The target was a hemerythrin domain-containing protein from Myxococcota.

Target sequence: MKRDPRLRGLSGDHHRALVLARSLRRRLDTGEELEPLAAEARSAYESELRAHFDVEEELLLPGLRDTDAEPLADRTLREHAAMAADLDAANDGERDALRRFAILLGEHVRFEESQLFPACERLLPDGTLEEAAMRRPKRSGTAD

Starting nanobody, numbered sequentially rather than by an antibody scheme: EVQLVESGGGLVQAGGSLRLSCVASGITLSGNILAWYRQPPGNERDWVATIRLSYTAYADSVKGRFTVSRDNAKNTLYLQMNSLEPEDTATYYCWDTRNFIWGQGTLVTVSS

A model of the two together, with the target as the first chain:
């Protein structure tokens, strides 16, 4: 089943997050200095990821409470908090924490696309999905 | 100045209960993702519980025994810990993901 159009904006955010995760891992592996790299990751988190997580946490996760998908919502909230903690440690000078952030970001996107979003499509009311689409519309970099 | 201050730790016998508090000053906690972490002696920090708005999530090892809650009027996060076991011995920290702030920690020691 293809992605519900009302979640395509969030899935677009996921594509950009995967590009970021891969870039961070490659640049860490090539020995790039940690401080500017961690600052770049934190800037991307604050400008892009925070708003994406806010929509999931405010609109999607509450509707999964008391359903068979509650464990997926639990994992989502846990991983969101863990990514913020890893970024904090990275910006305090821990190189391994930035690597953990990048790996977790990639794994988290895969989890959301393969498990969380299908549960949201099955369980959430139409009005909730419409509001999510309004908060994170599909981004068009080349459309017209 | 923005601070998170944990309290309520101490020595308790196995099977006992403790309630931890995390009081925020300089910020308002309502609407933030707030978490409890713990660091057992000689180990890394482990996630315990998270709350955002009305939604809560728990590590498998503490489900059914620990309850996280928030009192917005007192700007305070709580962790109610019941049926404590020696493996719950750790320094417990509260964490605010929006402001990137850890508390200083409060030590819980569970004796057998």
């Amino acid at each position: 089943m293809k992605r519900d159009p009302r979640l395509r904006g969030l899935s677009g955010d996921h594509h950009r997050a995967l590009v970021l995760a891969r870039s961070l891992r490659r640049r860490l592996d090539t020995g790039e200095e940690l401080e500017p790299l961690a600052a770049e990751a934190r800037s991307a988190y604050e400008s892009e990821l925070r708003a994406h997580f806010d929509v999931e946490e405010e609109l999607l996760l509450p509707g999964l409470r008391d359903t068979d998908a509650e464990p997926l919502a639990d994992r989502t909230l846990r991983e969101h908090a863990a990514m913020a903690a890893d970024l904090d440690a990275a910006n305090d000078g821990e190189r391994d924490a930035l690597r953990r952030f990048a790996i977790l970001l990639g794994e988290h996107v895969r989890f959301e696309e393969s498990q969380l979003f299908p549960a949201c499509e099955r369980l959430l009311p139409d009005g909730t999905l419409e509001e999510a689409a309004m908060r994170r519309p599909k981004r068009s970099g080349t459309a017209d | 100045e923005v601070q998170l201050v944990e309290s309520g730790g101490g020595l308790v016998q196995a099977g006992g209960s403790l309630r931890l508090s995390c009081v925020a000053s300089g910020i308002t906690l309502s609407g933030n993702i707030l978490a409890w972490y713990r660091q057992p002696p000689g180990n890394e920090r482990d996630w315990v519980a998270t709350i955002r708005l009305s939604y809560t999530a728990y590590a498998d090892s503490v489900k059914g025994r620990f309850t996280v809650s928030r009192d917005n009027a007192k700007n305070t996060l709580y962790l109610q810990m019941n049926s404590l076991e020696p493996e719950d011995t750790a320094t417990y920290y509260c964490w605010d993901t929006r402001n990137f702030i850890w508390g200083q920690g409060t030590l819980v020691t569970v004796s057998s």

All structures and outcomes described here were computed, and none was confirmed by experiment.

## Step 1: Arg98His

For Arg98His, the predicted outcome was a loss of affinity relative to the starting design, which remained the current lead. In the binder's CDR3, Arg98 had formed a salt bridge with target Asp54, despite lying near the like-charged target Arg50. Histidine, shorter and mostly neutral, yielded no reliable pose, possibly because nothing compensated for that bridge.

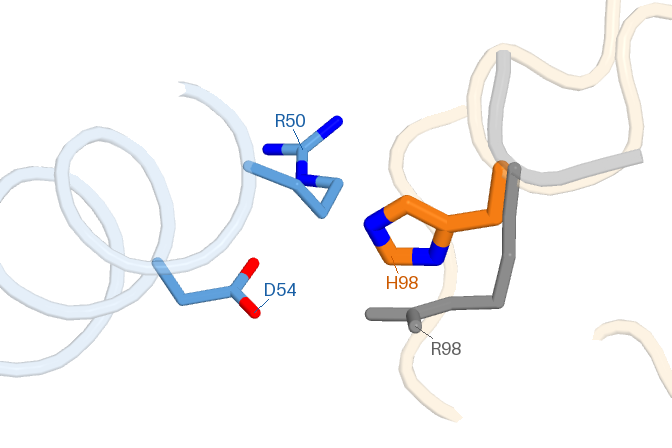
Arg98His overlaid on the earlier pose near target Arg50 and Asp54, with the old side chain gray, the new one orange and target residues blue. In every panel, a dashed line is a polar contact in that particular model; the text counts only contacts that most of the models share.

## Step 2: Arg52Tyr + Thr97Asp

The Arg52Tyr + Thr97Asp form was predicted to perform worse than the current lead and could not be placed with confidence. Arg52 in CDR2 had paired with the target's Asp54, Glu57 and Glu58, while Thr97 in CDR3 had rested against its Ala81 and Ala84. Either removing a positive charge from the acidic patch or pressing a carboxylate against alanines could have been responsible.

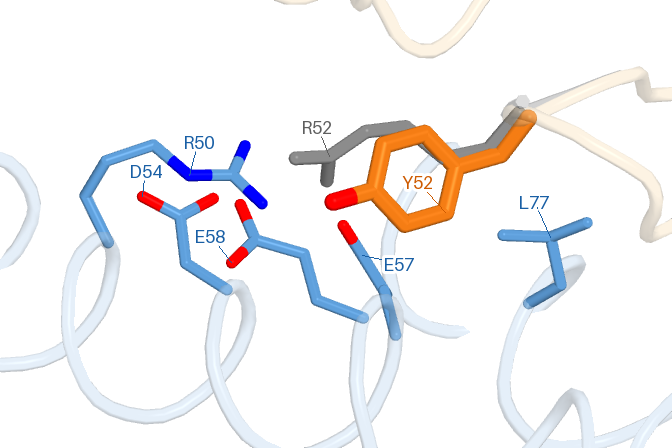
Arg52Tyr overlaid on the earlier pose, with target Asp54, Glu57 and Glu58.

## Step 3: Trp95Lys + Phe100Tyr

The computed change in binding for Trp95Lys + Phe100Tyr was a decrease. In CDR3, Trp95 had covered target Ala84, Ala85 and Asp88, and Phe100 had contacted target Arg42, Tyr45, Ala84 and Asp88. No dependable complex emerged, and the loss of the indole could not be separated from the added hydroxyl.

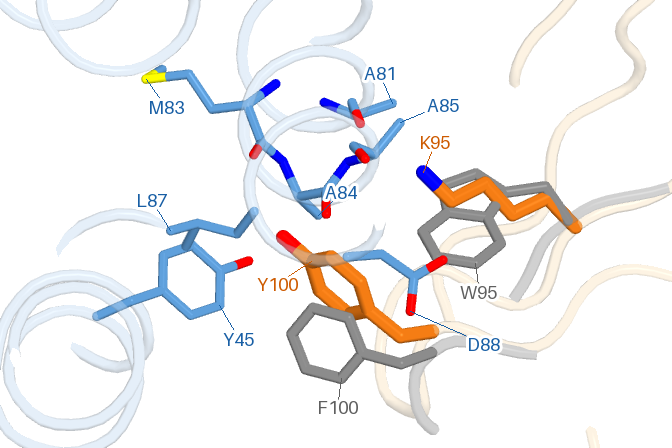
Trp95Lys + Phe100Tyr overlaid on the earlier pose, with target Tyr45, Ala84, Ala85 and Asp88.

## Step 4: Trp95Asn

The Trp95Asn variant was predicted to bind less well, and its placement was uncertain. Alanines leave a helix face open to a broad side chain, so a small polar amide probably could not replace the indole over target Ala84 and Ala85.

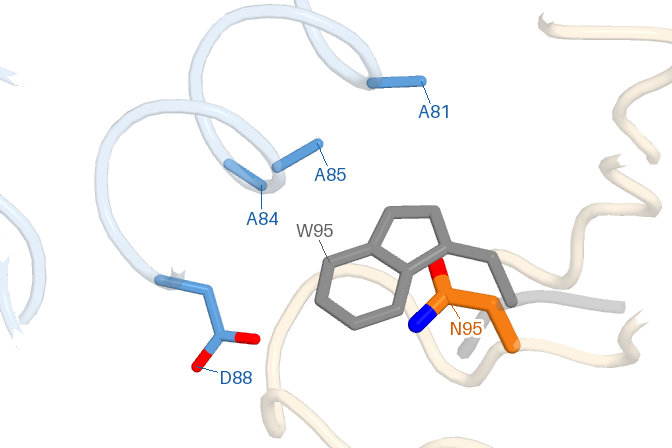
Trp95Asn beside target Ala84, Ala85 and Asp88.

## Step 5: Tyr55Arg

For Tyr55Arg, the prediction was lower affinity. Tyr55 in CDR2 had nestled among target Leu61, Arg65, Ala73 and Leu77 and hydrogen-bonded to Asp74, including its backbone. Arginine gave no trustworthy pose, perhaps because a flexible, charged chain suited this partly nonpolar site poorly.

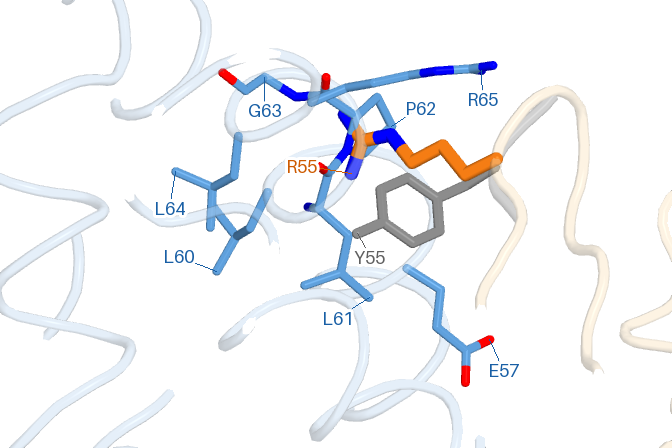
Tyr55Arg overlaid on the earlier pose, with target Leu61, Pro62 and Arg65.

## Step 6: Phe100Val

The Phe100Val form was expected to fare worse than the current lead. Valine kept the hydrophobic character but presumably lacked the reach to span target Arg42, Tyr45, Ala84 and Asp88 as the ring had done. Its binding position was unresolved.

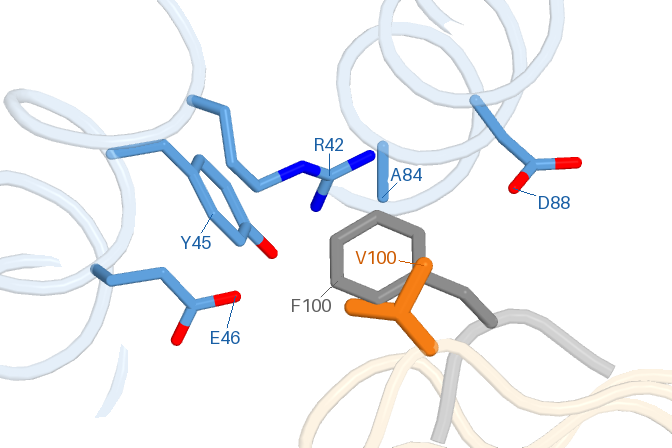
Phe100Val near target Arg42, Tyr45, Ala84 and Asp88.

## Step 7: Tyr55Asp

With Tyr55Asp, computed binding decreased and no reliable complex formed. Aspartate removed the ring from the target's leucines and may have been repelled by target Asp74, formerly a hydrogen-bond partner.

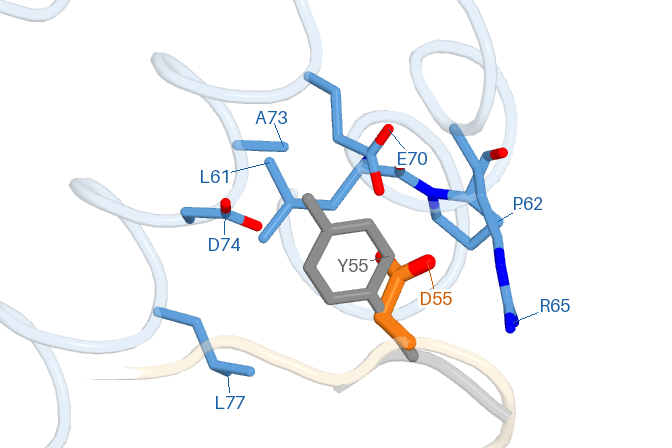
Tyr55Asp overlaid on the earlier pose, with target Leu61, Asp74 and Leu77.

## Step 8: Tyr55Trp + Thr56Lys

The Tyr55Trp + Thr56Lys variant was predicted to bind more weakly and lacked a credible pose. Tryptophan was bulkier than tyrosine and had no hydroxyl to offer target Asp74. Neighboring Thr56 had only grazed Asp74, making position 55 the likelier cause, although the pair did not establish this.

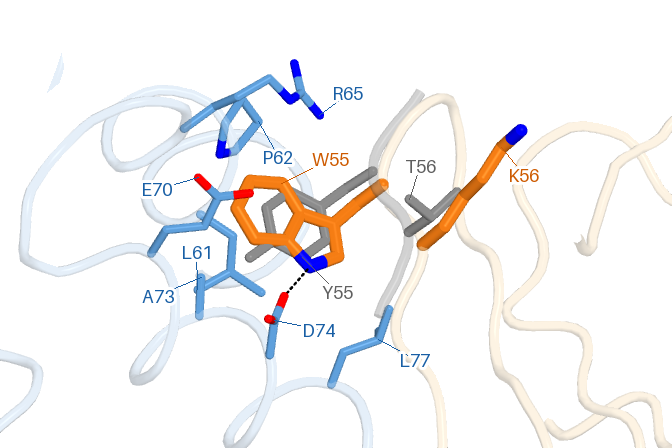
Tyr55Trp + Thr56Lys near target Leu61, Arg65, Asp74 and Leu77.

## Step 9: Thr97Ile + Arg98His

For Thr97Ile + Arg98His, the predicted outcome was a gain of affinity, and the pair entered the current lead. Ile97 lay against target Ala81, whereas threonine had also reached Ala84. His98 gave up the salt bridge to target Asp54 and only brushed Arg50, and binder Trp95 lost its contact with target Asp88.

The contacts therefore did not explain the gain. Because Arg98His alone had been unfavorable, Ile97 evidently made the difference alongside histidine, perhaps by offering a more hydrophobic surface to the alanine while His98 eased repulsion from Arg50. Ile97 was not tested alone.

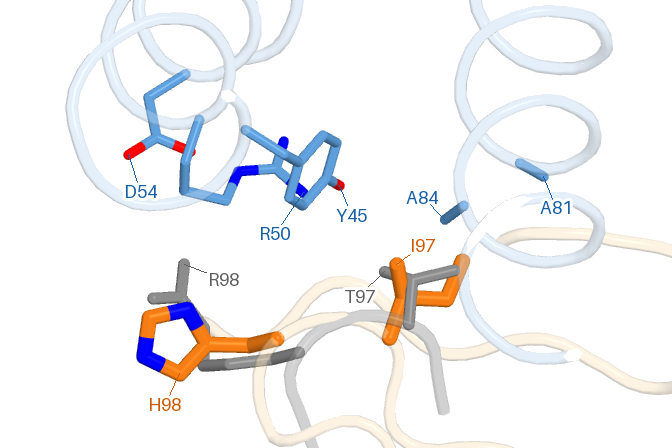
Thr97Ile + Arg98His with target Arg50, Asp54, Ala81 and Ala84.

## Step 10: Phe100Ile

The Phe100Ile form was predicted to perform far worse than the current lead, with no dependable placement. As with valine, a branched aliphatic chain apparently could not substitute for a flat ring against target Arg42 and Tyr45.

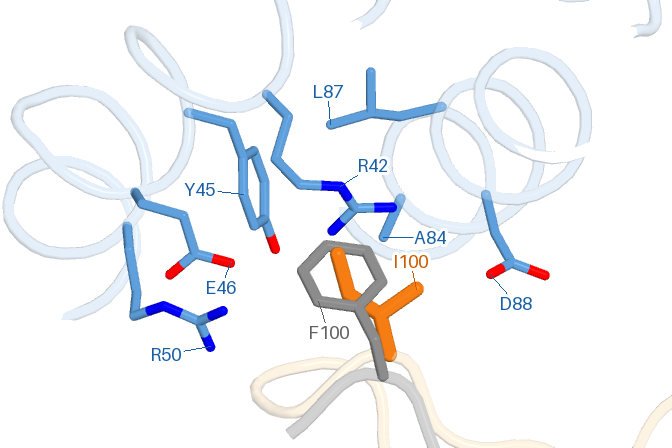
Phe100Ile near target Arg42, Tyr45, Ala84 and Asp88.

## Step 11: Tyr55Gln

The computed change for Tyr55Gln was a large decrease in binding. Glutamine could in principle donate a hydrogen bond to target Asp74, but the pose became uncertain, suggesting that the ring's fit against Leu61 and Leu77 also mattered.

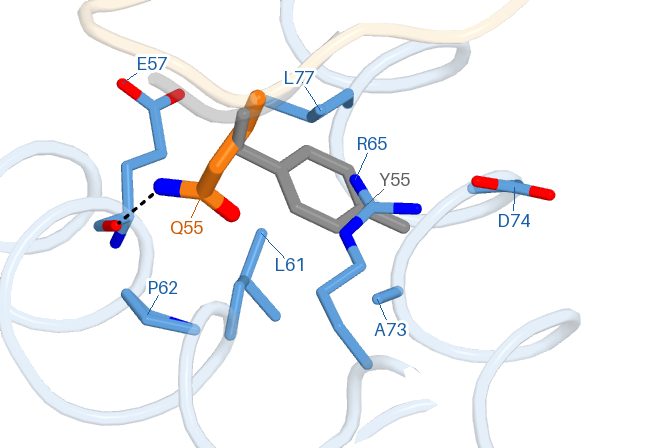
Tyr55Gln among target Leu61, Asp74 and Leu77.

## Step 12: Tyr55Asn

The Tyr55Asn variant was predicted to bind much less well and could not be positioned reliably. Shorter than glutamine, asparagine was even less likely both to cover the target's leucines and to reach its Asp74.

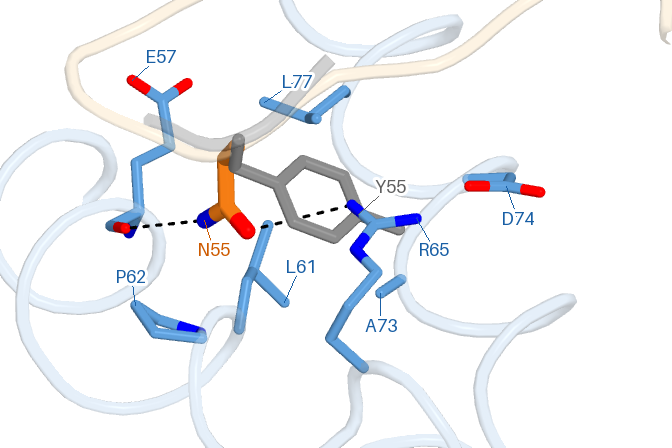
Tyr55Asn among target Leu61, Asp74 and Leu77.

## Step 13: Asn32Asp

For Asn32Asp, the prediction was higher affinity, and the edit joined the current lead. Neither residue at this CDR1 position made a persistent contact with the target. Binder His98, however, gained hydrogen bonds to target Tyr45 and Glu57 and settled against Phe53. The benefit was probably indirect, perhaps through a shift in the neighboring loops.

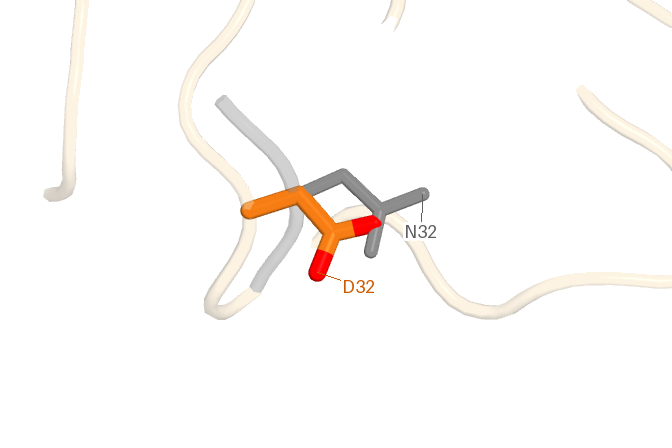
Asn32Asp, with no target residue close enough to be drawn.

## Step 14: Tyr55Ser + Ala57Arg

The Tyr55Ser + Ala57Arg form was expected to fare far worse than the current lead, and its pose was unresolved. Serine retained a hydroxyl but lost the ring that had carried it toward target Asp74. Arginine may also have crowded the spot where Ala57, in CDR2, had met target Asp74 and Leu77. Neither effect was isolated.

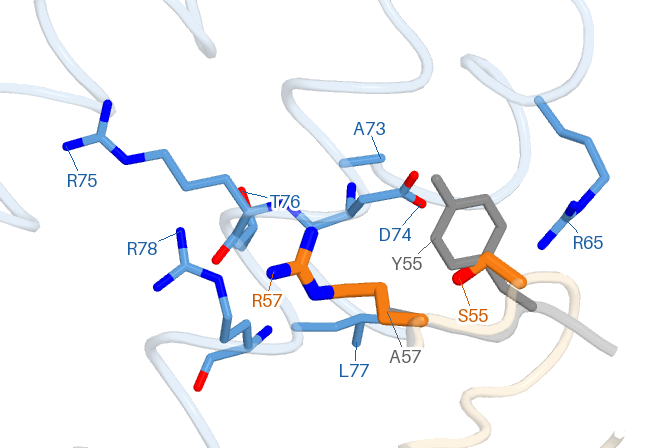
Tyr55Ser + Ala57Arg overlaid on the earlier pose, with target Arg65, Asp74 and Leu77.

## Step 15: Tyr55His

With Tyr55His, computed binding fell sharply and no credible complex emerged. The smaller, more polar ring probably could not both lie against target Arg65, Ala73 and Leu77 and bond to Asp74. Aromaticity alone appeared insufficient.

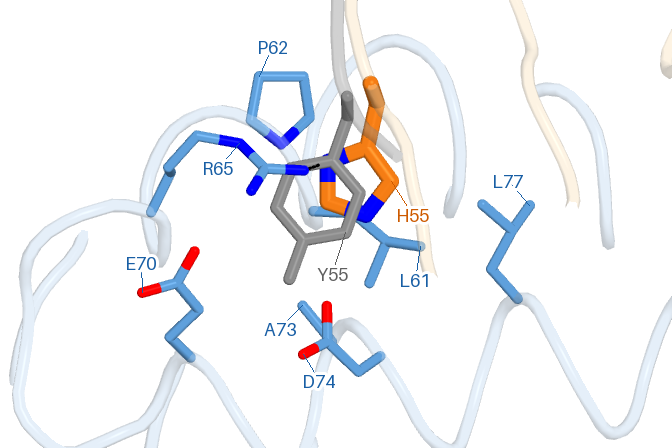
Tyr55His among target Arg65, Ala73, Asp74 and Leu77.

## Step 16: Ile33Thr + Leu53Lys

The Ile33Thr + Leu53Lys variant was predicted to bind much better and became the current lead. In CDR1, Thr33 kept isoleucine's contact with target Glu57 and added a hydrogen bond to it. In CDR2, Lys53 lay against target Glu58 as leucine had, bringing a complementary charge although no salt bridge appeared. Both edits replaced hydrocarbon with polar groups beside carboxylates, a plausible source of the gain, but neither was made alone.

Elsewhere, binder His98 exchanged its hydrogen bonds to target Tyr45 and Arg50 and its contact with Phe53 for a hydrogen bond to Asp54. Binder Trp95 regained target Asp88, and binder Arg52 again approached target Arg50.

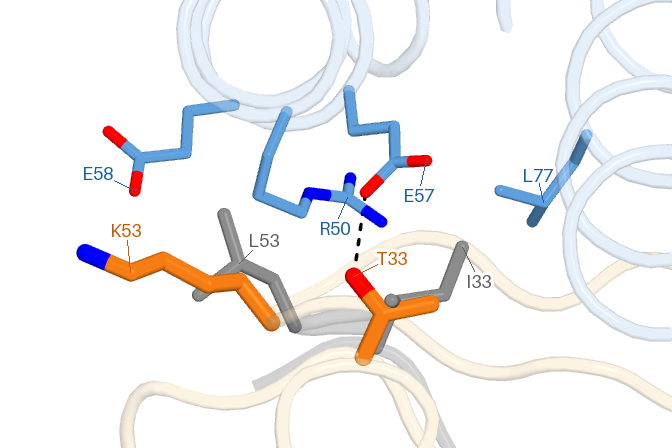
Ile33Thr + Leu53Lys beside target Glu57 and Glu58.

## Step 17: Arg52Lys + Lys53Leu

For Arg52Lys + Lys53Leu, the predicted outcome was a loss of affinity, so the current lead stood. Lys52 kept the salt bridges to target Asp54 and Glu57 but not to Glu58, while the restored Leu53 still touched Glu58 without offering a charge. Binder His98 returned to target Tyr45 and Phe53 and lost its bond to Asp54, and binder Tyr37 gained contact with target Ala81. Arginine's broad guanidinium may have served three carboxylates better than one amine could, but the reversion at position 53 could also explain the loss.

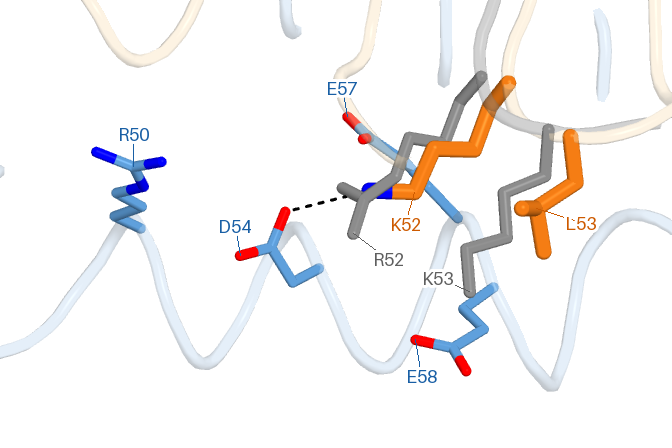
Arg52Lys + Lys53Leu with target Asp54, Glu57 and Glu58.

## Step 18: Phe100Gln

The Phe100Gln form was predicted to perform worse than the current lead and was not retained. Glutamine lost the ring's contacts with target Arg42 and Tyr45 and only skimmed Ala84, Leu87 and Asp88. Binder Tyr55 and Trp95 also lost contact with target Leu61 and Asp88, respectively. New contacts from binder Tyr37 and His98 apparently did not compensate for the missing ring.

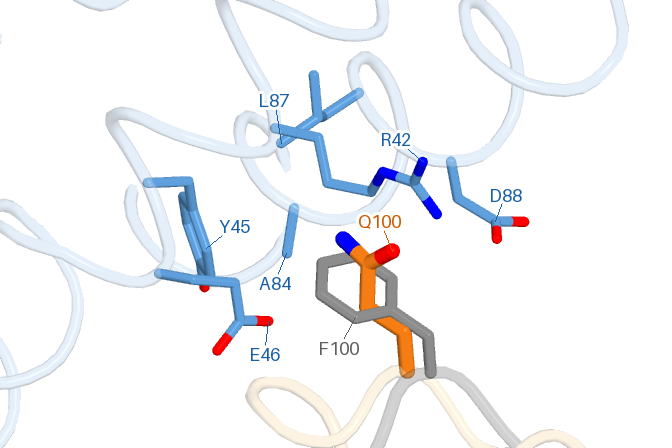
Phe100Gln near target Arg42, Tyr45, Ala84, Leu87 and Asp88.

## The resulting design and the target's preferences

The best design was that of step 16, carrying Asn32Asp + Ile33Thr + Leu53Lys + Thr97Ile + Arg98His. It was predicted to bind far better than the starting nanobody, with a confidently modelled interface.

Final sequence: EVQLVESGGGLVQAGGSLRLSCVASGITLSGDTLAWYRQPPGNERDWVATIRKSYTAYADSVKGRFTVSRDNAKNTLYLQMNSLEPEDTATYYCWDIHNFIWGQGTLVTVSS

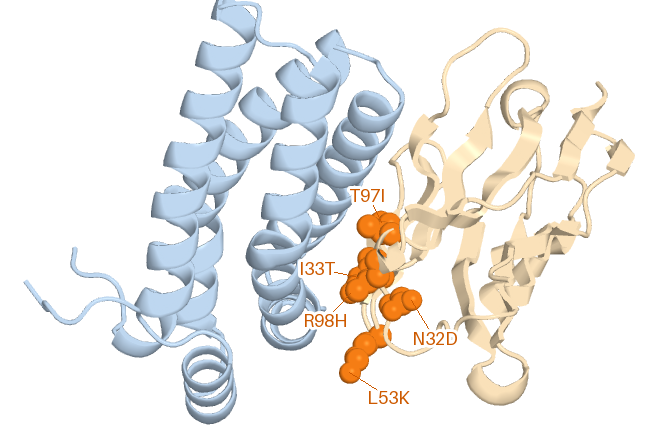
The whole final complex, with the target pale blue, the binder pale orange and the side chains that differ from the start as orange spheres.

The predictions favored three aromatic anchors on the binder: Tyr55 among target Leu61, Pro62, Arg65, Ala73 and Leu77, with a hydrogen bond to Asp74; Trp95 over target Ala84 and Ala85; and Phe100 against target Arg42 and Tyr45. At the target's acidic patch of Asp54, Glu57 and Glu58, they favored Arg52 supported by the hydrogen-bonding Thr33 and positive Lys53. Hydrophobic Ile97 over target Ala81 was favored together with His98, and Asp32 helped without direct contact. Framework residues completed the interface without being varied: Trp47 against target Arg78, Lys63 paired with Asp74, and Trp102 bonded to Asp88.

The predictions argued against smaller, aliphatic or charged replacements for the anchors, and even other rings fared poorly in the variants tried. They also disfavored His98 without Ile97, and the combinations that withdrew positive charge from the acidic patch.